The starting design is a 63-residue, three-helix minibinder that lays its second helix across the β-sheet of small ribosomal subunit protein bS6 from Alphaproteobacteria.

Target sequence: MNCYETVFIARQDLSPTQVDALIDRYKKIMNDFKGKTSKTEYWGLKKFSYPINKSERGHYALLSIEAPAEAIHEMERQMRLSEDVLRYMTVRVDGVDSSSPSVMMKYVKNNYGAYGPTGPANNIVE

Starting binder sequence: MDELEFFRSAARQADDAQFEIIYALVSERGKKFAGDPEYAAEVRRIMAELDREVEERRRRQAQ

On that helix, Ile21 and Leu25 meet the sheet around target Val7, and Glu20 hydrogen-bonds to target Ser49. Just before the helix, Asp15 pairs with target Arg87. Helix 1 leans on target Met105 and Tyr107, and helix 3 on the loop carrying target Tyr50. Every structure and outcome here comes from computation, with nothing measured at the bench.

The first candidate has glutamine in place of Ala10 and tyrosine in place of Val54, and is predicted to perform worse than the starting design, our incumbent. Position 10 loses its contact with target Tyr107. Tyr54 reaches only target Ser49, as valine does, while binder Arg58 comes off target Tyr50. Either loss could matter.

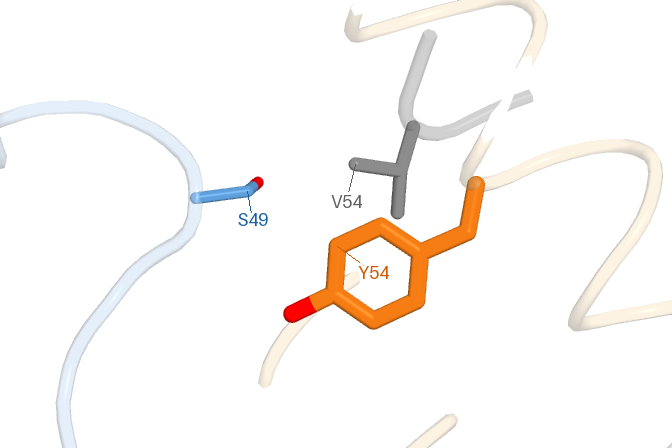
Tyrosine in place of Val54 beside target Ser49, with the old side chain gray, the new one orange and the target blue. The close-ups each come from a single predicted structure, whose polar contacts are dashed; only those that persist from model to model count as bonds in the text.

Histidine in place of Asp15, isoleucine in place of Glu20 and aspartate in place of Glu28 severely impair predicted binding. The complex cannot be modelled reliably. The original acids supply salt bridges to target Arg87 and Lys46 and hydrogen bonds to Ser49, so disturbing them together may remove too much polar anchoring.

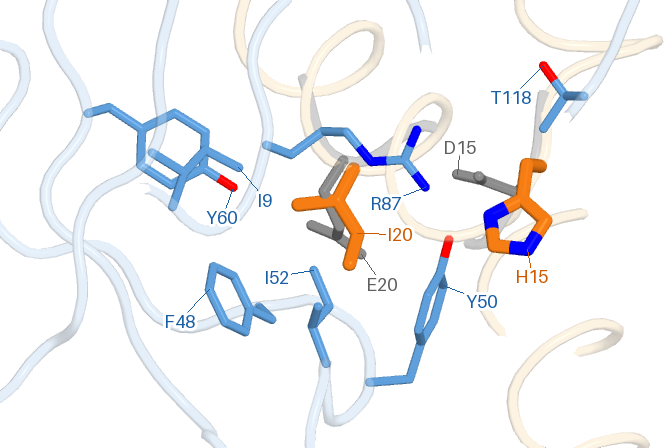
Ile20 and His15, laid onto the incumbent's pose, near target Phe48, Tyr50, Ile52 and Arg87.

Glutamine in place of Arg58 and methionine in place of Gln61, set against the incumbent, give a computed tie. Gln58 preserves the hydrogen bond to the backbone of target Ser49, and both new residues still lie against target Tyr50, although binder Val54 leaves Ser49. The edits are not kept.

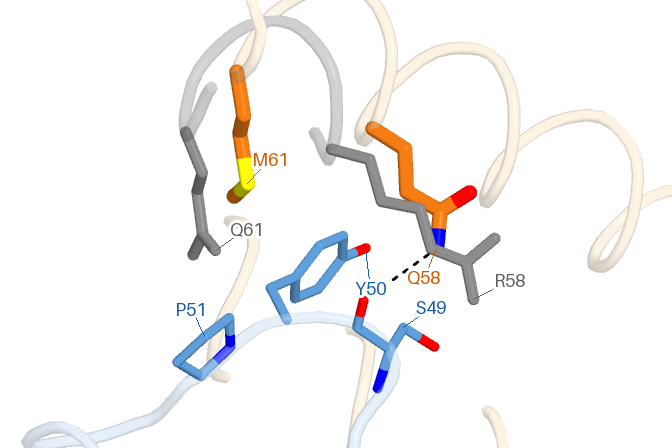
Glutamine at 58 and methionine at 61 beside target Ser49, Tyr50 and Pro51.

With leucine in place of Ala17 and tyrosine in place of Leu25, predicted binding is far better, and this becomes the incumbent. Leu17 keeps target Ile52 and Arg87 and adds Leu86. Tyr25 leaves target Trp43 but spreads over Leu62, Met89, Val91 and Met104 and hydrogen-bonds to Glu5. Fuller coverage of the sheet is a plausible reason, but the pose shifts too, and neither edit can take sole credit.

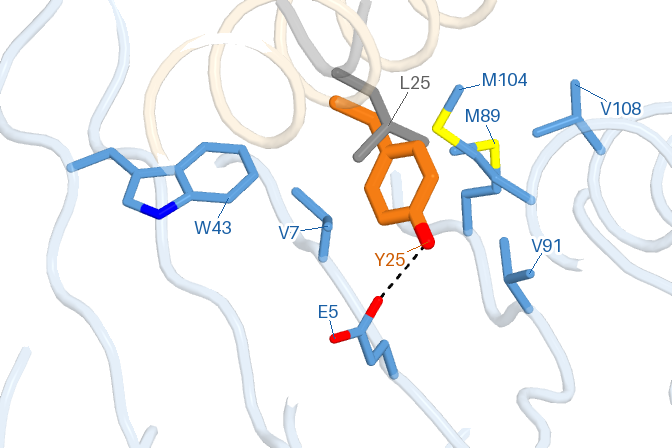
Tyrosine in place of Leu25 among target Glu5, Val7, Trp43 and Met89.

A candidate with valine in place of Ile21, phenylalanine in place of Tyr25 and methionine in place of Arg29 is expected to perform worse than the incumbent. The shorter Val21 no longer reaches target Phe8 or Tyr88, and target Glu5 loses both the tyrosine's hydrogen bond and the arginine's salt bridge. Thinner packing and an abandoned carboxylate could each contribute.

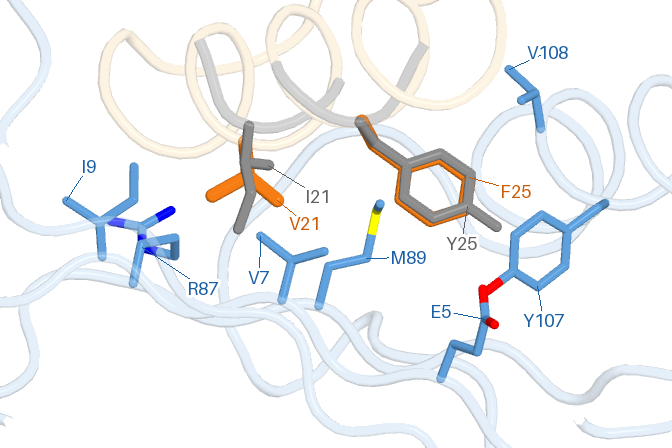
Phenylalanine at 25 and valine at 21 over target Glu5, Val7, Ile9 and Met89.

Aspartate in place of Glu3, tyrosine in place of Arg58 and valine in place of Gln61 impair modelled binding. Asp3 gains a salt bridge to target Lys109, but helix 3 gives up its hydrogen bonds to the backbone of target Ser49 and Pro51, and Val61 only grazes that loop. The losses seem to outweigh the gain.

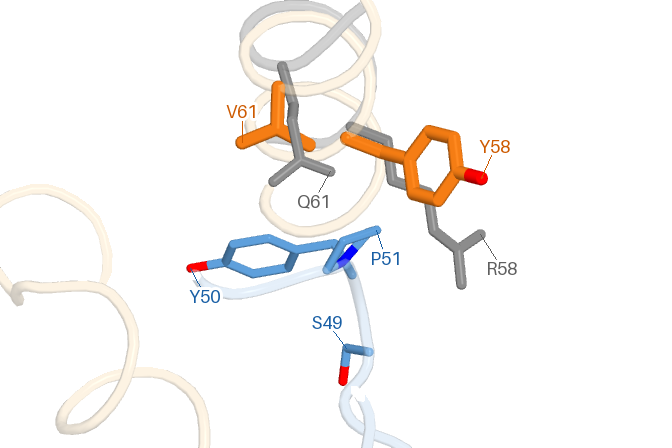
Tyrosine at 58 and valine at 61 alongside target Ser49, Tyr50 and Pro51.

Arginine in place of Ser9 and methionine in place of Tyr25 give the candidate the predicted advantage, and both carry forward. Neither residue at position 9 holds a lasting contact. Met25 exchanges tyrosine's broad footprint for just target Val7 and Trp43, and the pose shifts. Binder Phe6 now reaches target Met89, Leu17 reaches target Phe48, and Gln18 hydrogen-bonds to target Arg87. Perhaps a flexible side chain lets the helices settle, though the two edits are not separated.

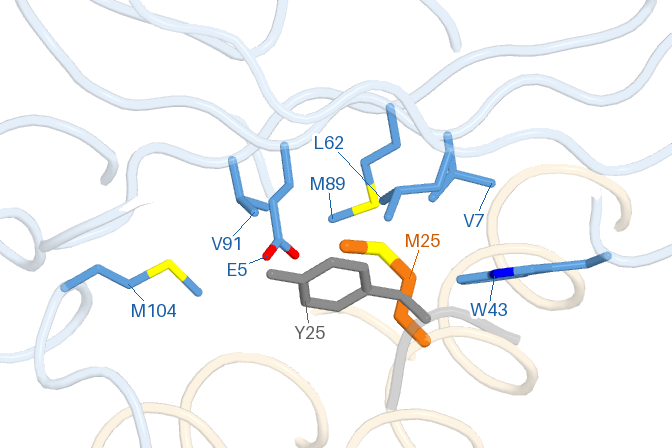
Methionine in place of Tyr25 near target Glu5, Val7, Trp43 and Met89.

With glycine in place of Asp2 and phenylalanine in place of Glu20, computed binding is far worse, and no trustworthy placement emerges. Asp2 has no stable partner to lose, whereas Glu20 makes hydrogen bonds to target Ser49 that a phenyl ring cannot. Their loss may be what hurts in this background.

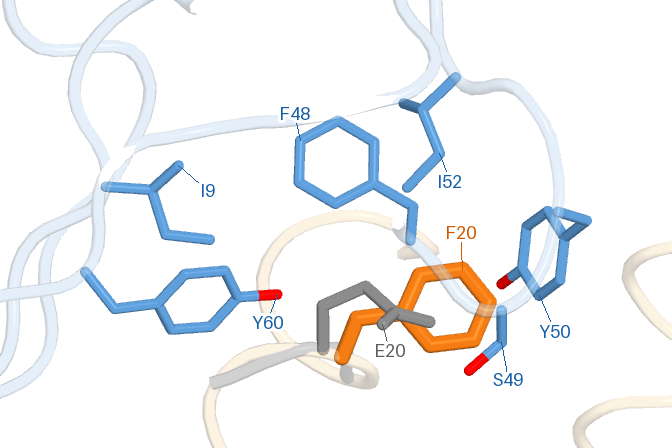
Phenylalanine in place of Glu20, laid onto the incumbent's pose, near target Phe48, Ser49 and Ile52.

The candidate with leucine in place of Glu20, methionine in place of Ile22 and phenylalanine in place of Met25 is predicted to fall short of the incumbent. Leu20 sits against target Phe48, Tyr50 and Ile52 without the Ser49 hydrogen bonds, and Met22 merely brushes target Met89. Phe25 covers more sheet, but the binder shifts and its Phe33 leaves target Ser100 and Pro101, so local gains may come at a cost elsewhere.

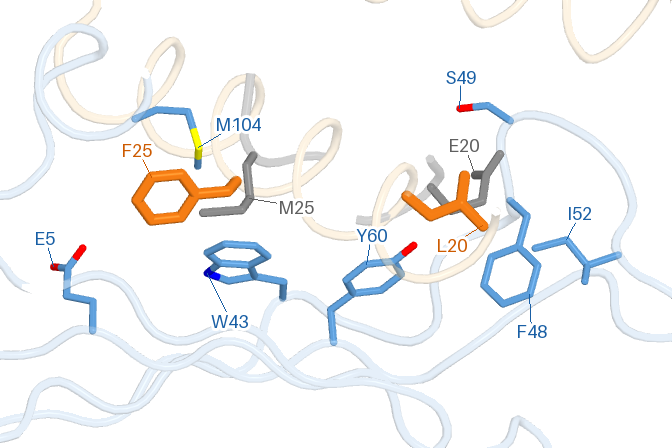
Leucine at 20 and phenylalanine at 25 with target Trp43, Phe48, Ile52 and Met104.

Phenylalanine in place of Gln18 and tryptophan in place of Phe19 sharply weaken expected binding, leaving the binder's position uncertain. Gln18's hydrogen bond to target Arg87 is no longer possible, and Phe19 hardly meets target Tyr50 to begin with. The added bulk may be hard to accommodate.

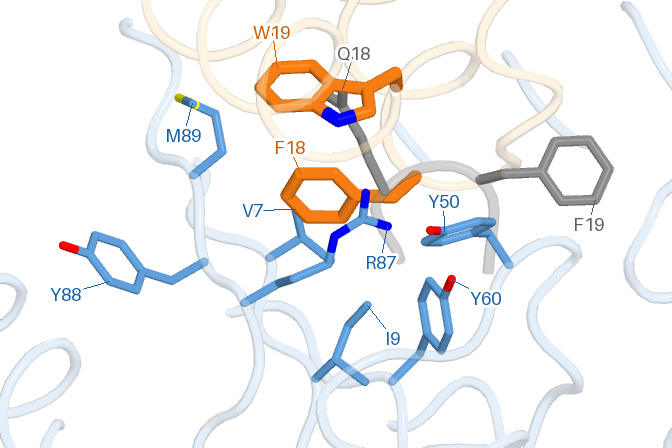
Phenylalanine at 18 and tryptophan at 19 with target Tyr50, Arg87 and Met89.

Alanine in place of Glu3 and serine in place of Glu20 leave the modelled advantage with the incumbent. Both seem too short: Ala3 scarcely reaches target Met105, and Ser20 skims target Phe48, Ser49 and Ile52 without the former hydrogen bonds. A new hydrogen bond from binder Arg57 to target Tyr50 does not appear to compensate.

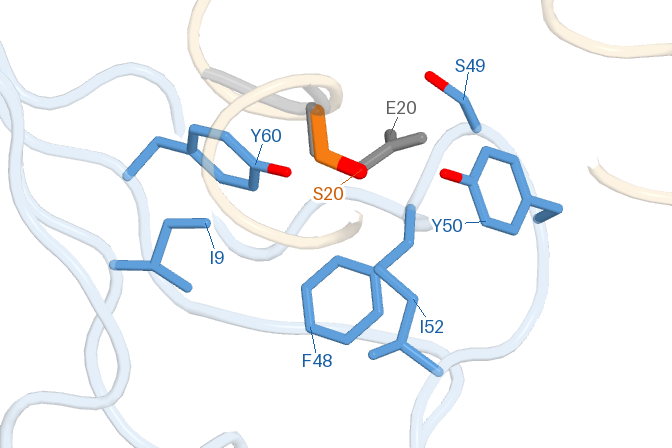
Serine in place of Glu20 facing target Phe48, Ser49, Ile52 and Tyr60.

With glycine in place of Asp2, phenylalanine in place of Glu20 and arginine in place of Lys32, predicted binding is better, and all three are kept. Gly2 makes only glancing contact, while Phe20 nestles among target Phe48, Tyr50 and Ile52. Those two edits fared very poorly on this same incumbent, so Arg32 accounts for the turnaround. Lys32 sits near the like charge of target Lys39, whereas arginine forms a salt bridge with target Glu5, probably steadying the helix enough for Phe20 to seat.

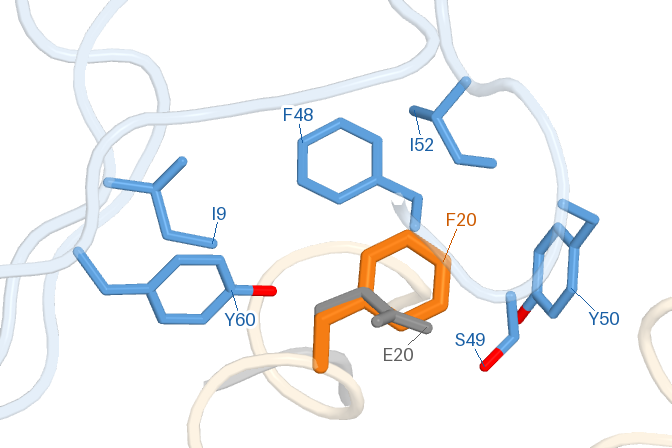
Phenylalanine in place of Glu20 among target Phe48, Tyr50 and Ile52.

A candidate with asparagine in place of Arg32 and isoleucine in place of Tyr39 is computed to perform far worse than the incumbent, with no dependable pose. Short, neutral asparagine cannot keep the salt bridge to target Glu5, which fits the previous result, but disturbing Tyr39's contact with target Pro101 may also count.

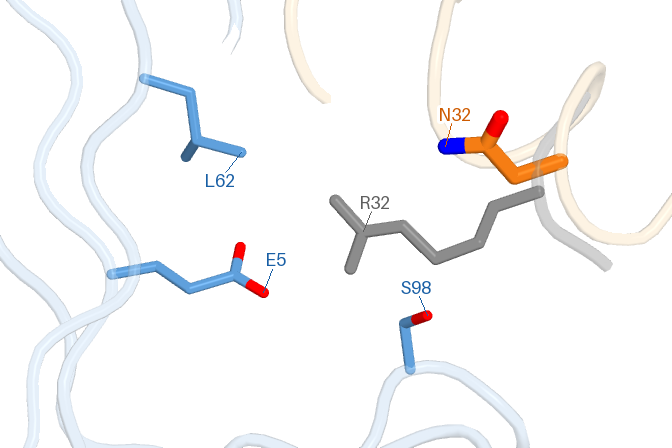
Asparagine in place of Arg32, laid onto the incumbent's pose, near target Glu5, Leu62 and Ser98.

Isoleucine in place of Ala10 and methionine in place of Gln61 greatly impair predicted binding, and the docking is too uncertain to read. Met61 was tolerated beside target Tyr50 in an earlier background, so suspicion falls on Ile10, which may be too bulky where alanine meets target Tyr107.

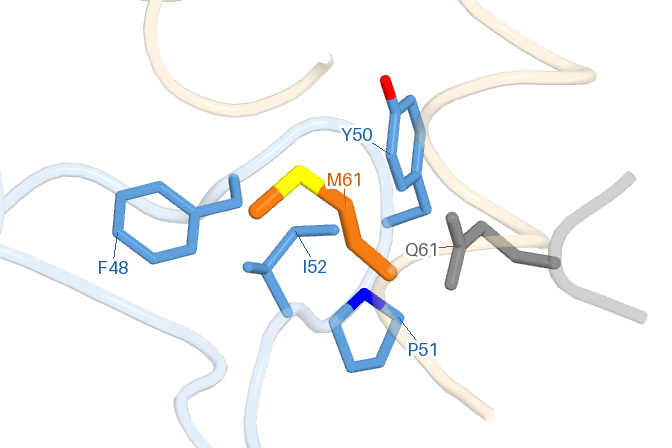
Methionine in place of Gln61, laid onto the incumbent's pose, beside target Tyr50 and Pro51.

Methionine in place of Phe7 and valine in place of Ile21 give the incumbent a large predicted advantage. No convincing complex is found. Phe7 normally rests on target Met105, and Ile21 in the middle of the sheet. Valine at 21 again accompanies a loss, suggesting it underfills the site, though it is not tested alone.

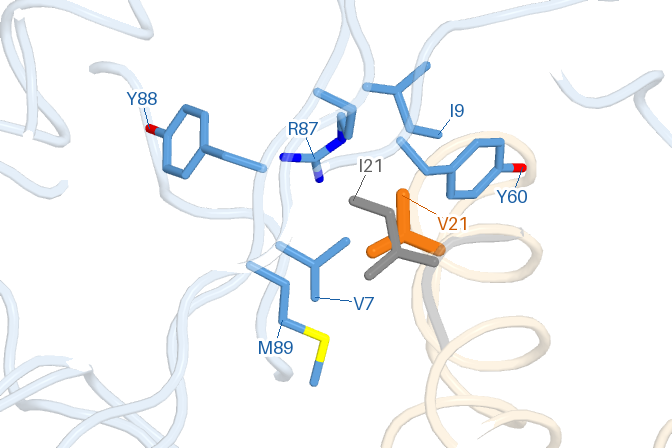
Valine in place of Ile21, laid onto the incumbent's pose, over target Val7, Ile9, Tyr88 and Met89.

With glutamate in place of Asp15, tyrosine in place of Phe33 and alanine in place of Gln61, expected binding is far worse, and the arrangement is unresolved. The original residues respectively engage target Arg87, Ser99 to Pro101, and Tyr50. The contacts cannot tell us which edit is responsible.

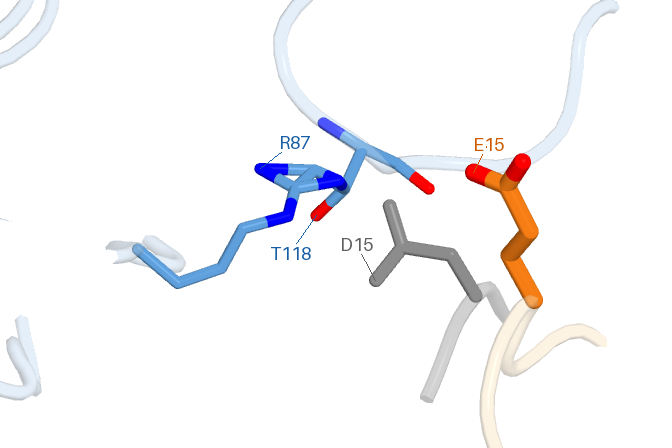
Glutamate in place of Asp15, laid onto the incumbent's pose, near target Arg87 and Thr118.

The best design overall carries Gly2, Arg9, Leu17, Phe20, Met25 and Arg32. Its interface is confidently modelled, and it is predicted to bind far better than the start.

Final binder sequence: MGELEFFRRAARQADDLQFFIIYAMVSERGKRFAGDPEYAAEVRRIMAELDREVEERRRRQAQ

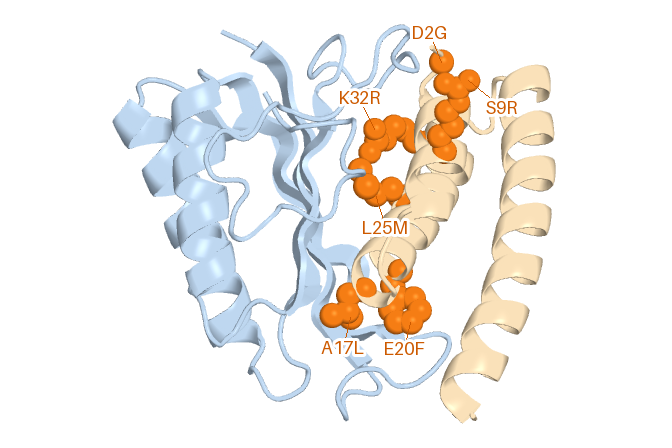
The whole final complex, with the target pale blue, the binder pale orange and side chains that differ from the start as orange spheres.

For this target, the predictions favor a hydrophobic face on binder helix 2: leucine at 17 against target Ile52 and Leu86, isoleucine at 21 over target Val7 and Ile9, and flexible methionine at 25 beside target Trp43. Charged residues flank that face, with Asp15 paired to target Arg87, and Arg29 and Arg32 to target Glu5. Position 20 suits a hydrogen-bonding glutamate, or phenylalanine when Arg32 is present.

Around this core, the favored design keeps Phe6, Phe7 and a small Ala10 along target Met105 to Tyr107, and Phe33 and Tyr39 on target Pro101. It also keeps a hydrogen-bond donor at 58 for the backbone of target Ser49. Although the edits come in groups, the predictions argue against enlarging position 10, adding aromatic bulk at 18 and 19, shortening 21, or stripping target Glu5 of its partners.